# Design review: a minibinder for a MarR family regulator

The target is a MarR family winged helix-turn-helix transcriptional regulator from Alphaproteobacteria.

Target sequence: MAPAGLSVSQFSILSLLQAYQSLKITSLAEMLSMERTTLVRALKPLQAAGWIVAGRADSGRAFDVTLSPSGDAKVAEAIPLWKSAQDAFEREVGQDRAVRIRDEILELNLGG

Starting binder: SRERRKRRALIIMRKLINLLEGAKESKETIEEAVKFLEEIVEELKKGEAEKVFKRVEKIAEEEGGKTLREVLAHFYFSILFQ

Predicted starting complex, target first:
């Protein structure tokens, strides 16, 4: 269960939008390493909750996604909860061990 | 490049998490799940990705793997947010 009631995908989407202000769907999909159709489906509940605004920019900016004010408030609530949960995980596992695992994953050279 | 390594890591981590999307409640401890992750990371380093994917998929079918999925999610976010 993700803190603040957000799934892994929902938290990822909202956090990237908070960090980057506005993102095209293609950019968001690329950053998340997610297929575009999968991302579109994941965005629908966030729109329904009122947390994002996904609009067609007829002036040449297709499918920009931004946080609404309530979405910004939701992610601001969620971020410290996620950081606290990750800190607790790392304390239980051992910080040196957790860092080593993360670094080894980053060194994997597998293509998708 | 650092950006390419991050993207590759996120792709593989998301694939592993997705294989466990239907994960049932599991009896494994966090320590057991972390040891399993360490093992599959070593197998991935050796180019045995197909073997790893089959092992993880079997966990979802037979035992659940919810704890493993949560462990993977923690590392996924650790990488995503730097």
């Amino acid at each position: 269960m993700a803190p603040a009631g957000l799934s892994v995908s929902q938290f990822s989407i909202l956090s990237l939008l908070q960090a980057y202000q506005s993102l095209k769907i293609t950019s968001l999909a690329e950053m998340l390493s997610m297929e575009r159709t999968t991302l579109v489906r994941a965005l629908k509940p966030l729109q329904a909750a009122g947390w994002i605004v996904a609009g067609r920019a007829d002036s040449g900016r297709a499918f920009d996604v931004t946080l609404s004010p309530s979405g910004d408030a939701k992610v601001a609530e969620a971020i410290p909860l996620w950081k606290s949960a990750q800190d607790a995980f790392e304390r239980e596992v051992g910080q040196d061990r957790a860092v080593r695992i993360r670094d080894e994953i980053l060194e994997l050279n597998l293509g998708g | 490049s650092r950006e390419r390594r991050k993207r590759r890591a996120l792709i593989i981590m998301r694939k592993l998490i997705n294989l466990l999307e239907g994960a049932k409640e599991s009896k494994e401890t966090i320590e057991e799940a972390v040891k399993f992750l360490e093992e599959i990371v070593e197998e991935l380093k050796k180019g045995e990705a197909e073997k790893v994917f089959k092992r993880v998929e079997k966990i979802a079918e037979e035992e659940g793997g919810k704890t493993l999925r949560e462990v993977l999610a923690h590392f996924y976010f650790s990488i995503l947010f730097q």

All structures and outcomes here are computed predictions, untested by experiment.

## 1. Q82K

Predicted affinity after Q82K stands about level with that of the starting design, which remains the incumbent, the best design so far. The binder's terminal Gln82 only grazes target Arg102. Lysine puts a like charge beside that arginine, at no evident net cost.

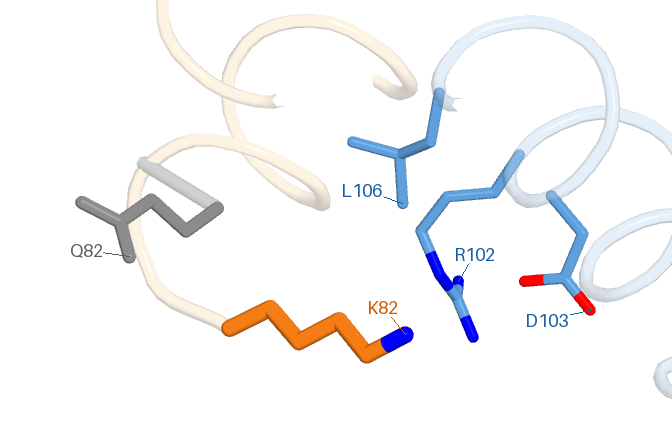
Q82K near target Arg102, Asp103 and Leu106, with the old side chain gray, the new one orange and target residues blue. Only one of the repeated predictions is pictured each time, with dashes for its possible hydrogen bonds; only those that persist from model to model count as bonds in the text.

## 2. I12L

Carrying I12L, the binder is predicted to bind better, and it becomes the incumbent. In helix 1, Ile12 lies against target Leu108 and Leu110, whereas leucine keeps only Leu110. Its shape may suit this hydrophobic loop better, but the contacts alone do not explain the gain.

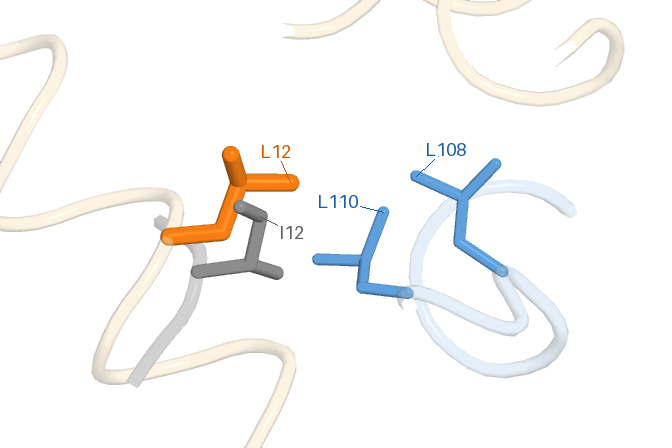
I12L beside target Leu108 and Leu110.

## 3. V71D

On this prediction, V71D would make binding far weaker, and the swap is dropped. Val71, in binder helix 4, rests on target Phe89. With aspartate the binder cannot be placed with confidence, so its new contacts are unknown. The likely problem is the cost of burying a carboxylate against an aromatic ring.

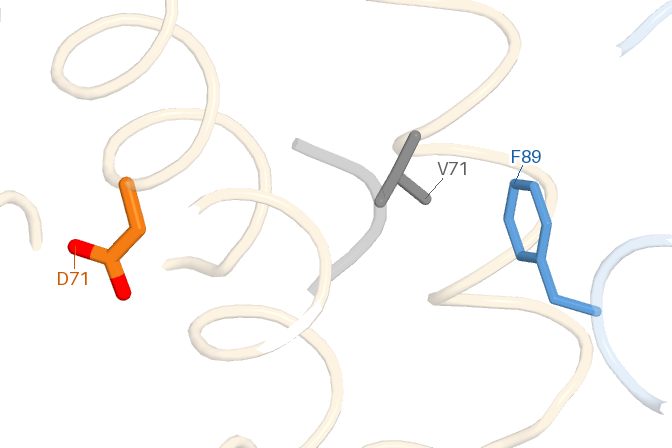
V71D laid onto the earlier design's pose, with target Phe89.

## 4. R14Q

Consider R14Q. Relative to the incumbent, modelled affinity is raised, and the swap is kept. Arg14 in binder helix 1 hydrogen-bonds to the backbone of target Leu32 and touches Met34; glutamine instead nestles against Leu32. Nearby, binder Arg7 gains target Met31, and binder Ile11 moves from target Ser33 to Glu30 and Met31. The shorter, neutral side chain may let this helix settle more comfortably.

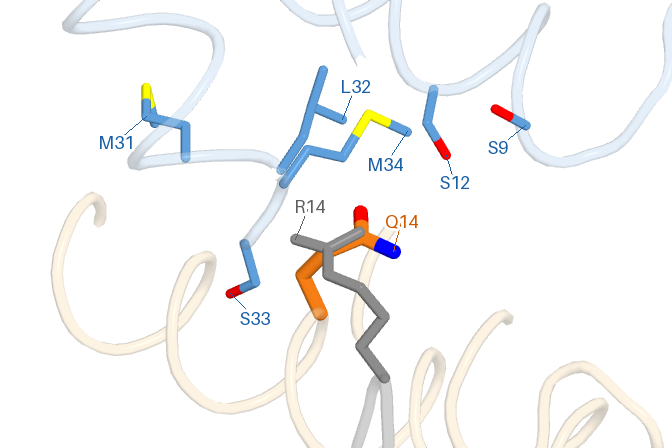
R14Q with target Met31, Leu32, Ser33 and Met34.

## 5. K45Y

Given K45Y, the variant is expected to fall short of the incumbent in binding, so lysine stays. From binder helix 2, Lys45 lies along target Glu104 and Leu108 and forms a salt bridge with the glutamate. Tyrosine touches the same residues but trades the bridge for a hydrogen bond to the Glu104 backbone, apparently a poor substitute for charge pairing.

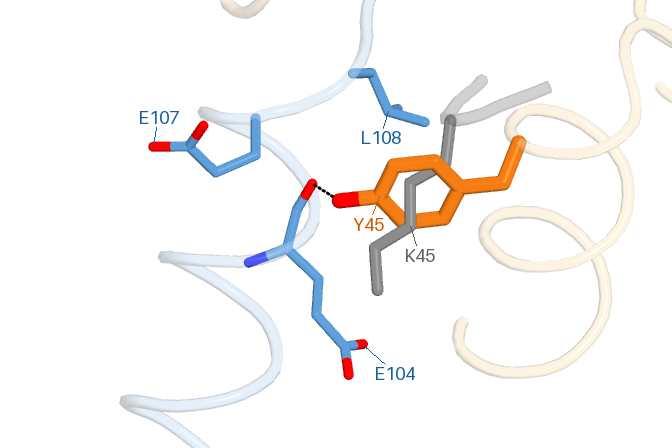
K45Y with target Glu104, Glu107 and Leu108.

## 6. K35Y

After K35Y, computed affinity is roughly level with the incumbent's, and the swap is not adopted. Lysine and tyrosine alike only skim target Arg97 from this helix 2 position, which probably lies too far toward the rim to matter much.

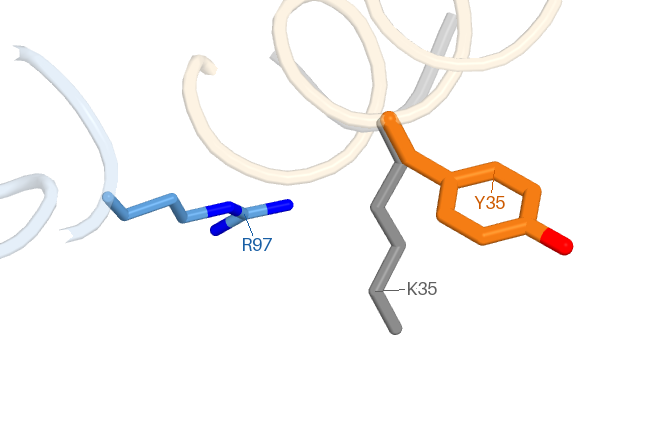
K35Y near target Arg97.

## 7. F77E

With F77E, the binder is severely impaired in predicted binding, and the incumbent stands. Phe77 in binder helix 4 sits among target Phe11, Ser12 and Trp82. Glutamate reaches target Val8 and hydrogen-bonds to Trp82, but gives up Phe11 and Ser12. That bond probably cannot repay the loss of aromatic packing and the cost of stripping water from a charge.

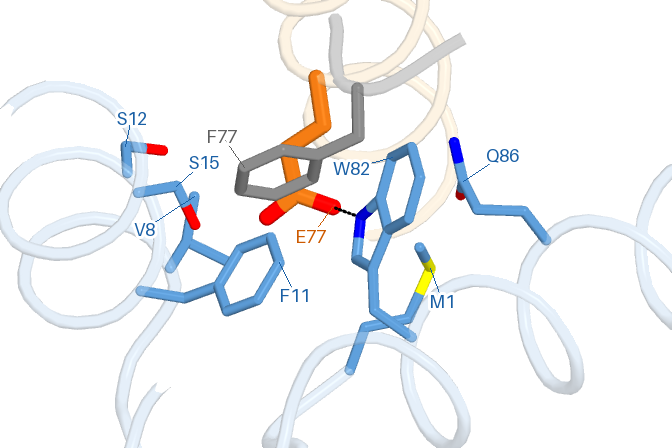
F77E among target Val8, Phe11, Ser12 and Trp82.

## 8. E38K

As modelled, E38K would weaken binding greatly, so it is rejected. Glu38 in binder helix 2 forms a salt bridge with target Arg97 and leans on Ile101. Lysine preserves the Ile101 contact but brings a positive charge up to the arginine. Attraction turned to repulsion is the likeliest cause, although helix 1 contacts also shift.

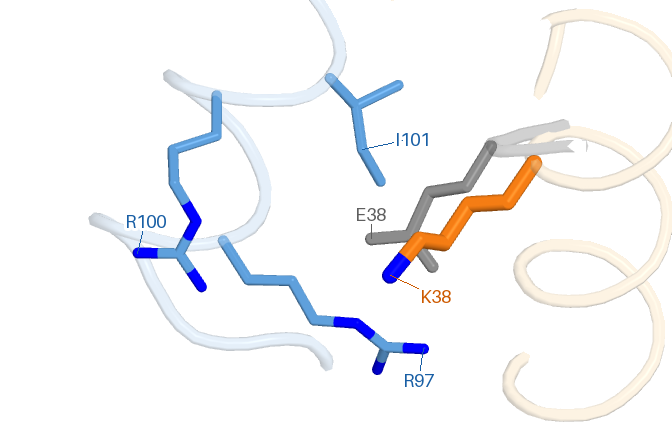
E38K with target Arg97, Arg100 and Ile101.

## 9. E31Q

Take E31Q. Predicted affinity is neither appreciably raised nor lowered, and the incumbent is retained. Glu31, also in binder helix 2, has its own salt bridge to target Arg97. Glutamine hydrogen-bonds to that arginine and to the backbone of target Glu92, which may compensate for the missing charge.

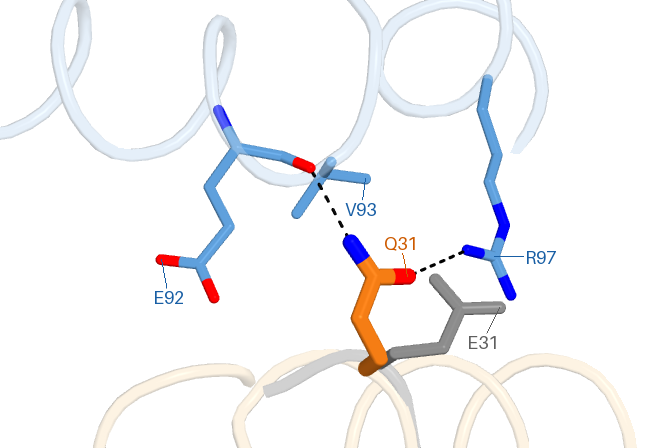
E31Q with target Glu92, Val93 and Arg97.

## 10. V34T/A73I

Given V34T/A73I, the variant is expected to surpass the incumbent in binding, and both swaps are carried forward. In binder helix 2, Thr34 keeps valine's contacts with target Val93 and Arg97 but loses Phe89. In helix 4, Ala73 has no lasting partner, while the larger isoleucine reaches target Val8. That added hydrophobic contact is a plausible benefit, but neither swap is tested alone, so the credit belongs to the pair.

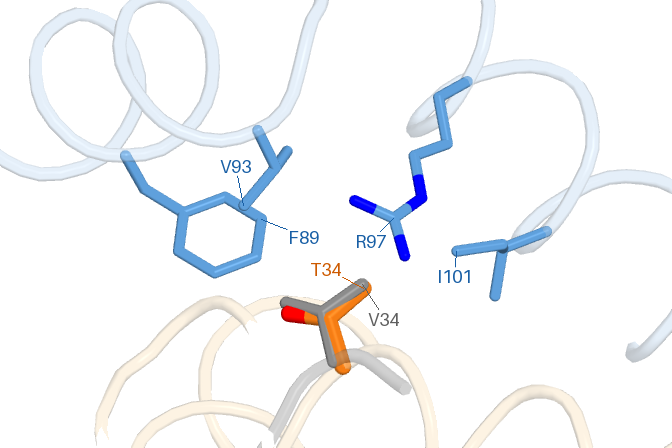
V34T with target Phe89, Val93, Arg97 and Ile101.

## 11. F81M

Predicted affinity after F81M stands far below that of the new incumbent, and phenylalanine stays. At the end of binder helix 4, Phe81 meets target Phe11, Ser15 and Trp82; methionine retains only Phe11. Hydrophobicity alone seems insufficient here, perhaps because a thin, flexible chain cannot cover the surface that a flat ring does.

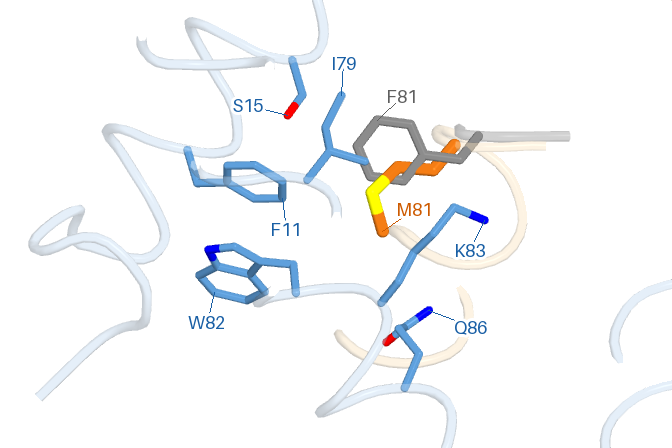
F81M with target Phe11, Ser15 and Trp82.

## 12. F77L

Carrying F77L, the binder is impaired in modelled binding, and the variant is set aside. Leucine holds the ring's contacts with target Phe11 and Trp82, loses Ser12, and adds Val8 and Gln86. Elsewhere, binder Glu3 parts from target Tyr20. The penalty is milder than with glutamate, suggesting that nonpolar bulk supplies part of what this site needs and the aromatic ring supplies more.

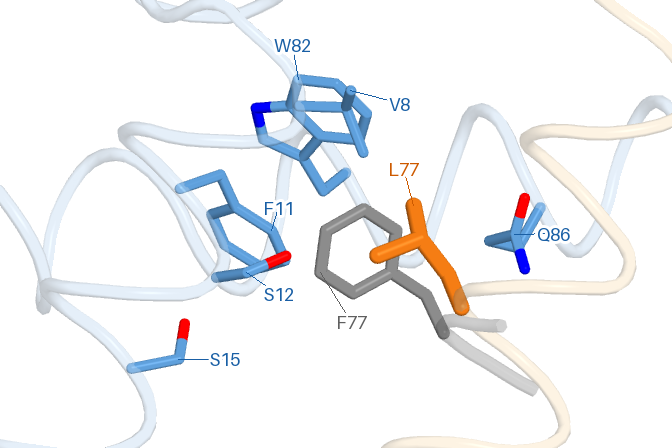
F77L among target Val8, Phe11, Ser12, Trp82 and Gln86.

## 13. R7Q/A9M

On this prediction, R7Q/A9M would make binding much weaker, and neither helix 1 swap is kept. Binder Arg7 forms a salt bridge with target Glu30 and touches Met31, while glutamine finds no stable partner. Binder Ala9 fits against target Ile105 and Leu106; methionine keeps Ile105 but leaves Leu106 for Leu108 and Leu110. The lost bridge, crowding at position 9, or both could be responsible.

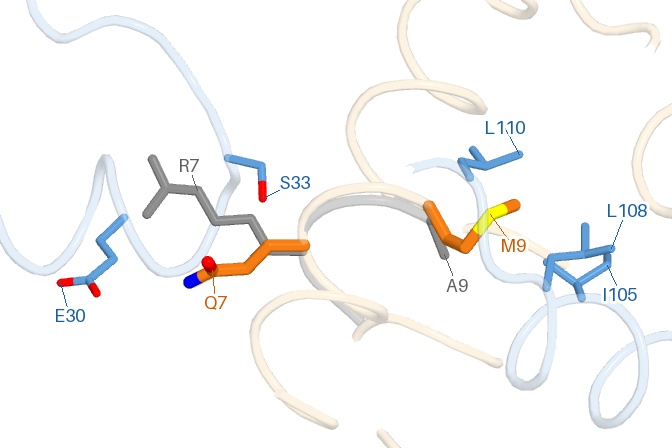
R7Q/A9M, with the old binder laid onto the new pose, near target Glu30, Ile105, Leu108 and Leu110.

## 14. I79M

Consider I79M. Computed affinity is essentially unmoved, so the incumbent holds. Binder Ile79, in helix 4, covers target Ile105 and Leu106. Methionine does the same and also reaches Arg102, without evident benefit. This patch seems to accept either hydrophobic shape.

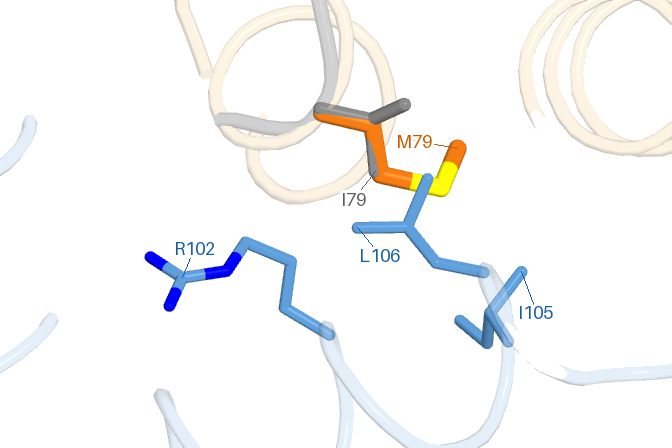
I79M with target Arg102, Ile105 and Leu106.

## 15. N18D

With N18D, the variant is expected to bind less well than the incumbent, and it is discarded. Asn18 in binder helix 1 hydrogen-bonds to the backbone of target Leu32 and Ser33, whereas aspartate makes no persistent contact. Asparagine's amide can donate hydrogen bonds to backbone carbonyls and a carboxylate cannot, which may explain the difference.

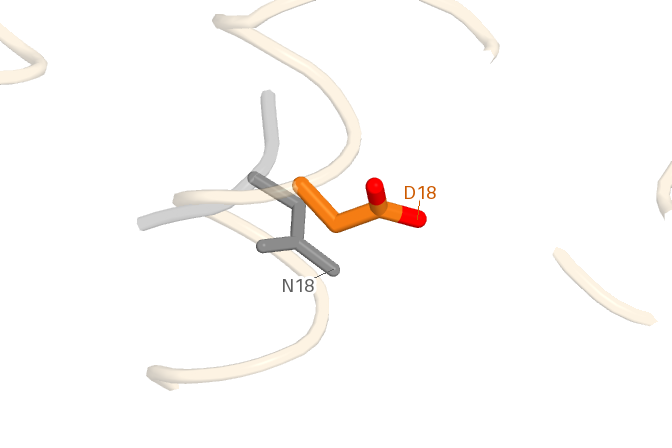
N18D, with the old binder laid onto the new pose and no target residue near enough to draw.

## 16. F77A

Modelled affinity after F77A stands far below the incumbent's, and the swap is rejected. Alanine still touches target Trp82 but loses Phe11 and Ser12, and the salt bridge from binder Arg7 to target Glu30 also goes. The small side chain probably leaves the site underfilled. Taken with glutamate and leucine, this points to a need for both size and nonpolar character at binder position 77.

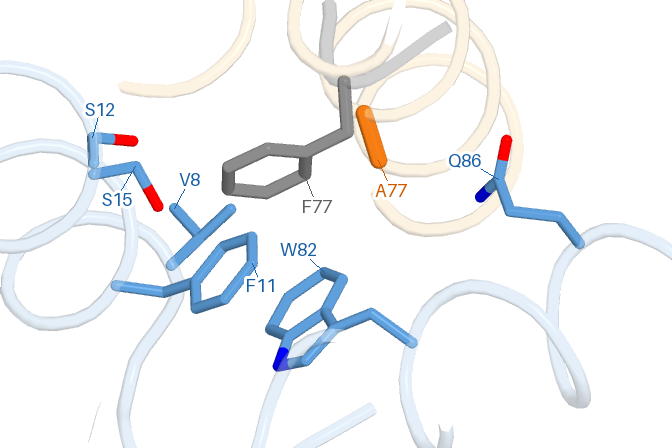
F77A with target Phe11, Ser12 and Trp82.

## The resulting design

The best design carries I12L/R14Q/V34T/A73I. It is predicted to bind far better than the starting design, and its interface is modelled with confidence.

Final binder: SRERRKRRALILMQKLINLLEGAKESKETIEEATKFLEEIVEELKKGEAEKVFKRVEKIAEEEGGKTLREVLIHFYFSILFQ

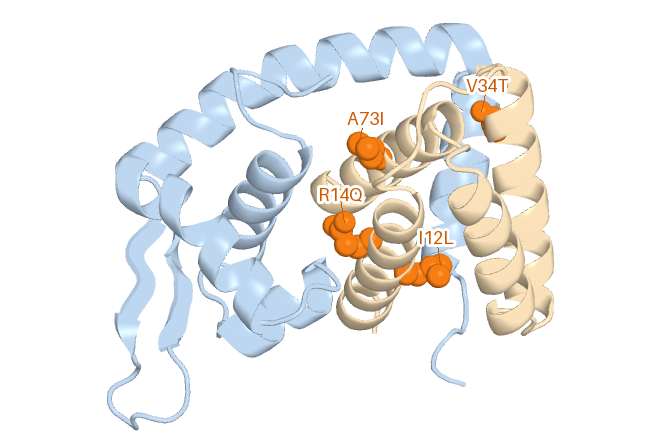
The whole final complex, with the target pale blue, the binder pale orange and side chains that differ from the start as orange spheres.

## What this target wants from a binder

The predictions favor a hydrophobic face on binder helix 4, with phenylalanines at 77 and 81 against target Phe11 and Trp82, and nonpolar Val71 against target Phe89. Binder position 79 takes isoleucine or methionine. Binder Ile73 and Thr34 are favored as a pair, while His74 and Phe75 sit in the interface but remain untested.

On binder helix 2, they favor complementary charges: Glu38 facing target Arg97 and Arg100, and Lys45 facing target Glu104. Binder position 31 tolerates a neutral amide, and peripheral position 35 accepts tyrosine.

On binder helix 1, they favor Leu12 against target Leu110, neutral Gln14 against target Leu32, and Asn18 as a hydrogen-bond partner for the nearby target backbone. Binder Arg7 and Ala9 are best retained until tested separately.

The changes to avoid, on these predictions, are acidic residues at binder positions 18, 71 and 77, a positive charge at 38, loss of the charge at 45, and removal of the ring at 77 or 81.